# Tuning an antibody against a MerR family regulator

How does an antibody hold a surface where greasy side chains sit right beside charged ones? That is the problem posed by this site on a MerR HTH family regulatory protein from Lachnospiraceae. Its helices and loops mix leucine, valine and phenylalanine with acids and lysines, and burying the first group risks stripping water from the second.

Target: MEKKMTSGEIAEKTGVSQKALRLYDEKGLLKPVGYTEGNYRLYDNESLAVLEKIIALKHVGFTFKGYRD

Starting antibody Fv: VH: EVQLLESGPGLVKPSQTLSLTCTVSGGSISSKKYAWSWIRQHPGKGLEWIGYIFSRGYTYYNPSLKSRVAMSVDTSKNQFSLTLSSVTAADTAVYYCARLRLIDFAFDIWGQGTLVTVSS VL: DIQMTQSPSSLSASVGDRVTIACRASQSISSYLNWYQQKPGKAPKLLIYAASSLQSGVPSRFSGSGSGTDFTLTISSVRPEDFATYFCQQALGLLTTFGQGTKVDIK

Every complex here is a computed model, and every binding outcome is a prediction rather than a measurement. Antibody residues are marked VH or VL and numbered sequentially along each chain; unmarked residues belong to the target. Each trial mutates the incumbent, the best design so far, and is compared with it.

Trial 1. Q: VH F105 in CDR-H3 rests against target K53 and L57. What does VH F105→N do? A: Predicted affinity falls sharply, and no reliable pose emerges. A small polar amide probably cannot replace a ring that covers a leucine and the hydrocarbon stem of a lysine.

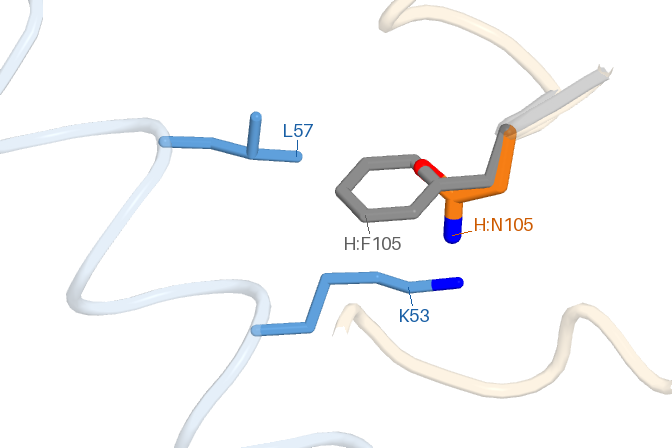
VH F105→N is overlaid on the incumbent's pose near K53 and L57, with the old side chain gray, the new one orange and target residues blue. These views use one predicted model apiece and draw its polar contacts as dashes; the text counts only contacts that most of the models share.

Trial 2. Q: VL G93 in CDR-L3 only grazes target A49 and K53. How does VL G93→K fare? A: It ranks worse. The lysine merely brushes A49, while VH I103 loses F62, VH F105 loses L57 and VL L92 loses E46. A side chain here may disturb how the whole antibody sits.

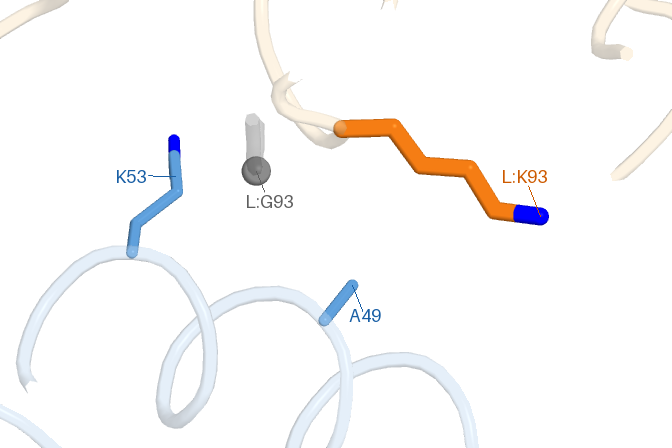
VL G93→K is shown with target A49 and K53.

Trial 3. Q: VH I103 in CDR-H3 leans on target F62. What comes of VH I103→F? A: Predicted affinity holds steady. The ring lies against G66 and Y67 instead, apparently trading one contact patch for another of similar worth.

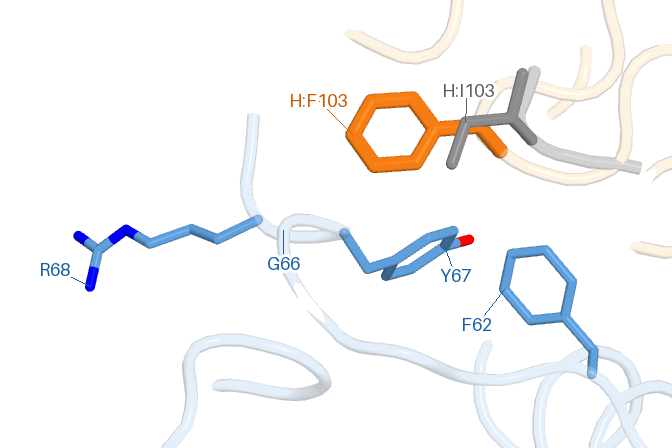
VH I103→F is shown with target F62, G66, Y67 and R68.

Trial 4. Q: VH Y58 in CDR-H2 hydrogen-bonds to target H59 and lies against H59 and V60. What about VH Y58→H? A: The two rank about level. Histidine keeps those interactions, and VH Y60 picks up A56. Either polar ring seems able to do the job.

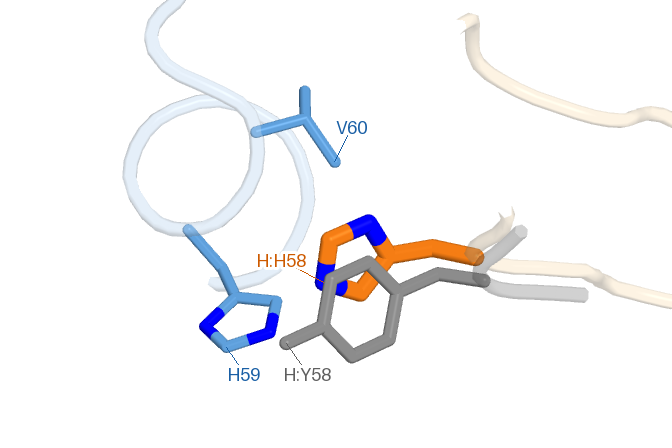
VH Y58→H is shown with target H59 and V60.

Trial 5. Q: VL Y32 in CDR-L1 just reaches target K53. What follows from VL Y32→W? A: The ranking hardly moves. The larger ring meets K53, Y67 and R68, but the added contact brings no predicted gain, so the starting design remains the incumbent.

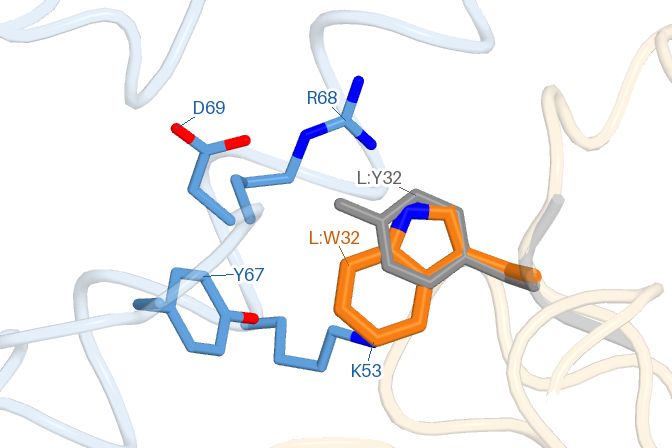
VL Y32→W is shown with target K53, Y67, R68 and D69.

Trial 6. Q: VL S28 in CDR-L1 makes glancing contact with target E46. How does VL S28→R compare? A: It is predicted to bind more tightly and becomes the incumbent. Arginine forms salt bridges with D44 and E46, so its reach and positive charge plausibly suit this acidic patch.

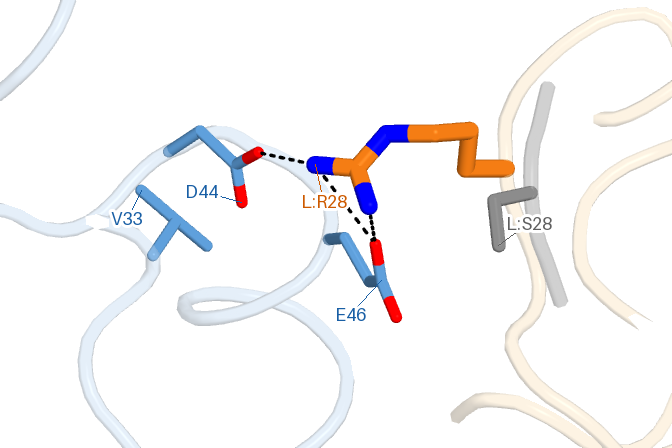
VL S28→R is shown with target V33, D44 and E46.

Trial 7. Q: VL G93 still skims target A49 and K53. What does VL G93→S do? A: It underperforms in silico. Serine only brushes K53. VL Y32 gains V50, but VL L92 loses it, and VL R28 loses its salt bridge to E46. Even a small side chain seems to unsettle the loop.

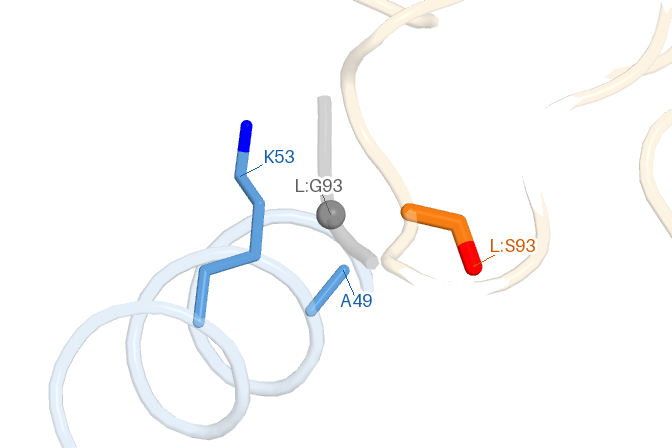
VL G93→S is shown with target A49 and K53.

Trial 8. Q: VH F105 covers target K53 and L57, while VL L94 in CDR-L3 touches E52, K53 and A56. What happens with VH F105→K/VL L94→P? A: The pair ranks far worse, with no dependable pose. Lysine would put a positive charge beside K53, and proline would constrain the loop. Their effects cannot be separated, though trial 1 makes the lost phenylalanine a likely contributor.

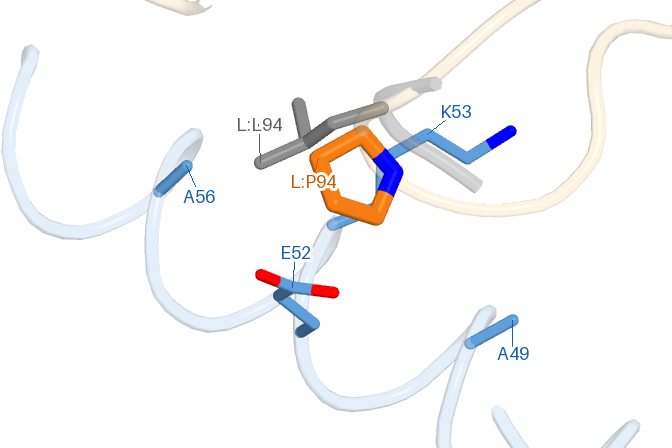
VL L94→P is overlaid on the incumbent's pose near target A49, E52, K53 and A56.

Trial 9. Q: VH I103 now contacts target F62 and Y67, and VL S30 in CDR-L1 grazes E46. What comes of VH I103→E/VL S30→W? A: Predicted affinity rises, and both mutations are carried forward. The tryptophan spreads over target L30, E46, S47 and V50, VL Q27 gains a hydrogen bond to E46, and the glutamate has only light contact with F62. The broad new packing is an appealing explanation, but neither mutation is tested alone.

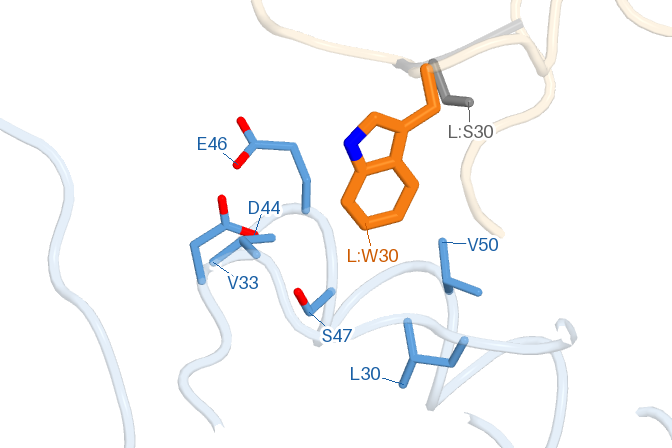
VL S30→W is shown with target L30, V33, D44, E46, S47 and V50.

Trial 10. Q: VL Y32 now sits against target V50. How does VL Y32→F fare? A: It is predicted to bind much more weakly, and its pose is uncertain. Only a hydroxyl is removed, and the contact with V50 does not explain the drop. Tryptophan, tolerated in an earlier background, can also donate a hydrogen bond, so a polar group on the ring may matter.

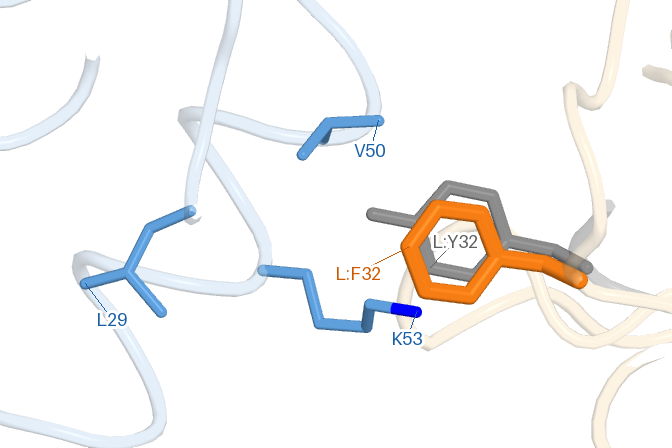
VL Y32→F is overlaid on the incumbent's pose near target L29, V50 and K53.

Trial 11. Q: VL S31 in CDR-L1 has no lasting contact with the target. What about VL S31→N? A: Predicted affinity is essentially unchanged, and the incumbent stays. Asparagine makes no lasting contact either, which probably explains the indifference.

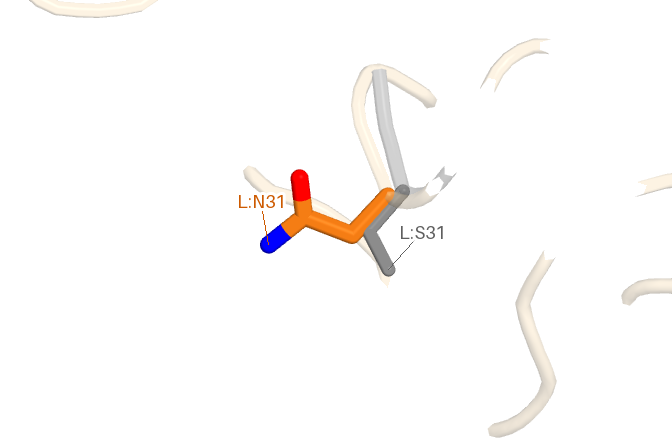
VL S31→N is shown with no target residue close enough to draw.

Trial 12. Q: VH F54 in CDR-H2 rests on target V60. What follows from VH F54→S? A: It underperforms badly in silico and yields no trustworthy pose. Serine is presumably too small and polar to cover the valine.

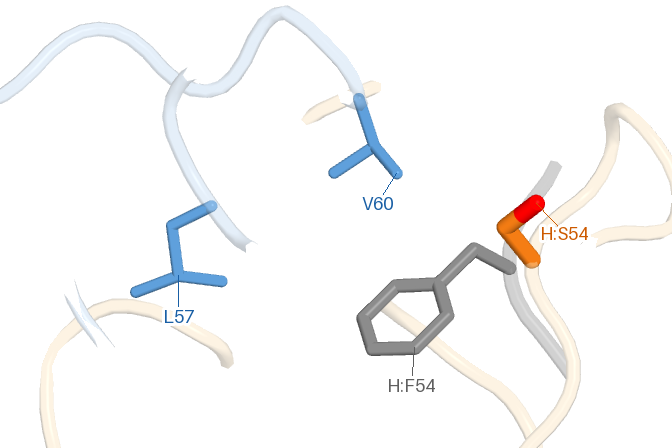
VH F54→S is overlaid on the incumbent's pose near target L57 and V60.

Trial 13. Q: VL T96 in CDR-L3 makes no consistent target contact. What does VL T96→V do? A: It outperforms the incumbent in silico and replaces it. Valine also stays clear of the target, but VH F54 now reaches L57. Swapping a hydroxyl for a methyl may adjust packing within the antibody, though the contacts do not establish a mechanism.

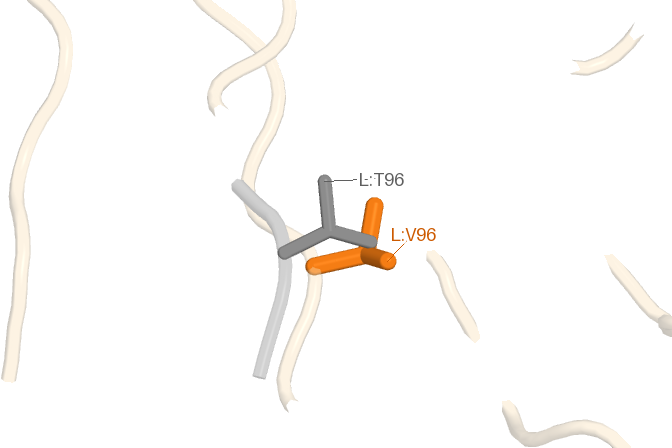
VL T96→V is shown with no target residue close enough to draw.

Trial 14. Q: VL R28 pairs with target D44 and E46, and VL G93 skims A49 and K53. How does VL R28→K/VL G93→Q compare? A: Predicted affinity falls steeply, and the pose cannot be trusted. Lysine keeps the positive charge, so the earlier results at VL 93 cast suspicion on glutamine, but this trial cannot assign the blame.

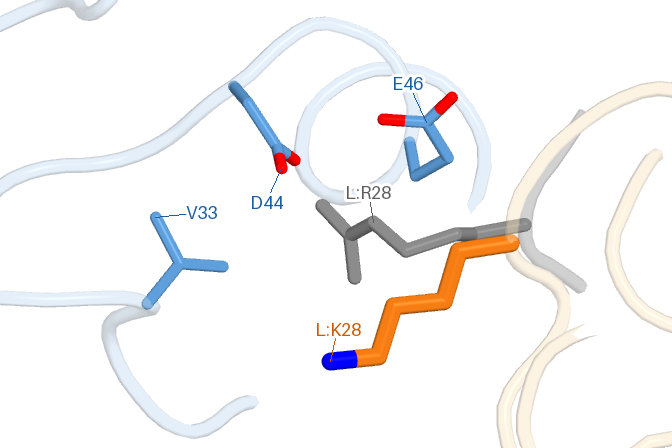
VL R28→K is overlaid on the incumbent's pose near target V33, D44 and E46.

Trial 15. Q: VL R28 forms salt bridges with target D44 and E46. What comes of the reversion VL R28→S? A: It ranks about the same, and the incumbent keeps its arginine. Serine only grazes E46, while VL L94 gains E52 and VL Y32 loses V50. The salt bridges that seemed useful in trial 6 look dispensable now, perhaps because VL W30 holds the same region.

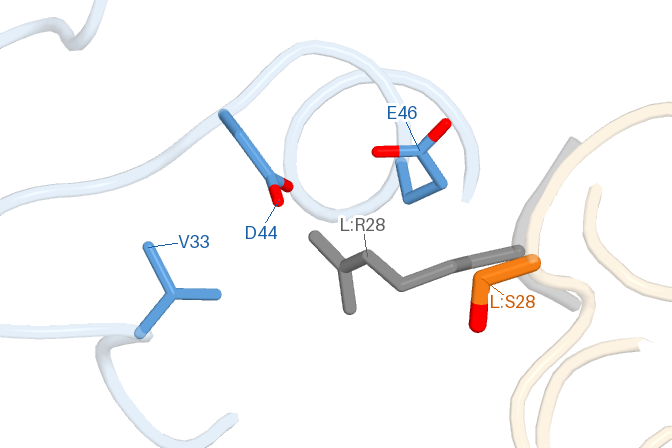
VL R28→S is shown with target V33, D44 and E46.

Trial 16. Q: VL G93 lies at the fringe of target A49 and K53. What happens with VL G93→E? A: It is predicted to bind more weakly. Glutamate only brushes the same residues and forms no salt bridge with K53. Since positive, neutral and negative replacements all rank worse, the loop probably depends on glycine's small size or backbone freedom.

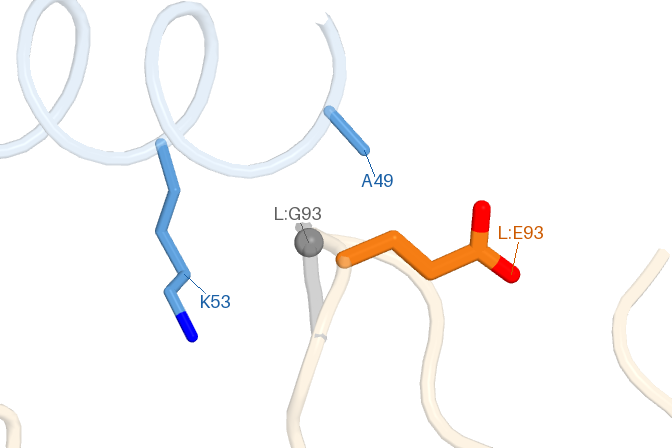
VL G93→E is shown with target A49 and K53.

Trial 17. Q: VH F54 now covers target L57 and V60. How does VH F54→L fare? A: It ties with the incumbent in silico and is not adopted. Leucine keeps only V60, while hydrogen bonds to the target backbone appear from VH S55 to V60, VH E103 to K65 and VL Y32 to L29. Set beside serine's result, this suggests that hydrophobic bulk matters more than aromaticity here.

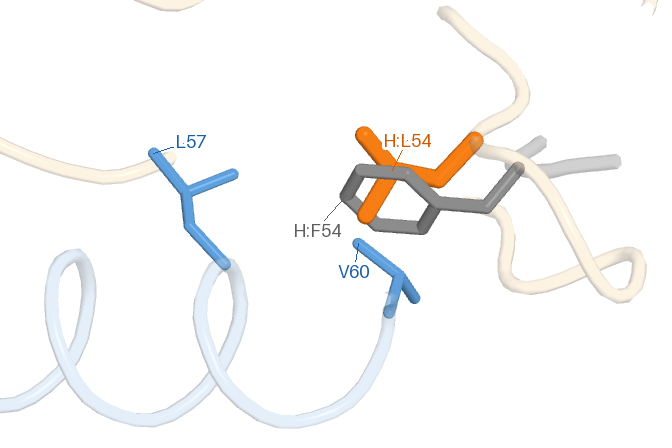
VH F54→L is shown with target L57 and V60.

The best design overall comes from trial 13 and carries VH I103→E/VL S28→R/VL S30→W/VL T96→V. It ranks far better than the start, and its interface is modelled with confidence.

Final design: VH: EVQLLESGPGLVKPSQTLSLTCTVSGGSISSKKYAWSWIRQHPGKGLEWIGYIFSRGYTYYNPSLKSRVAMSVDTSKNQFSLTLSSVTAADTAVYYCARLRLEDFAFDIWGQGTLVTVSS VL: DIQMTQSPSSLSASVGDRVTIACRASQRIWSYLNWYQQKPGKAPKLLIYAASSLQSGVPSRFSGSGSGTDFTLTISSVRPEDFATYFCQQALGLLVTFGQGTKVDIK

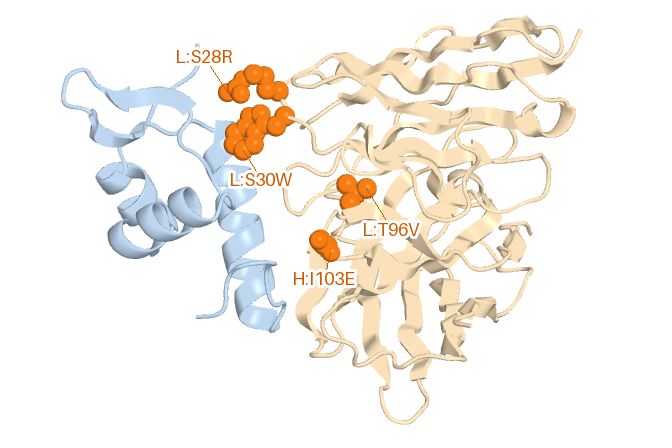
The final complex has the target in pale blue, the antibody in pale orange and the side chains that differ from the start as orange spheres.

So what does this target want? The predictions favor hydrophobic cover over K53, L57, V60 and F62, supplied by phenylalanine at VH 105, phenylalanine or leucine at VH 54, and VH L102. A polar ring at VH 58, tyrosine or histidine, suits H59. In CDR-L3, the backbones of VL A91 and VL L92 hydrogen-bond to K53, with glycine preferred at VL 93 and valine favored over threonine at VL 96.

Around target E46 and V50, the predictions favor VL W30, at least together with VH E103. Arginine at VL 28 complements D44 and E46 but appears optional in the final design. The changes to avoid are small polar residues at VH 54 or VH 105, side chains at VL 93, and removing the hydroxyl from VL Y32.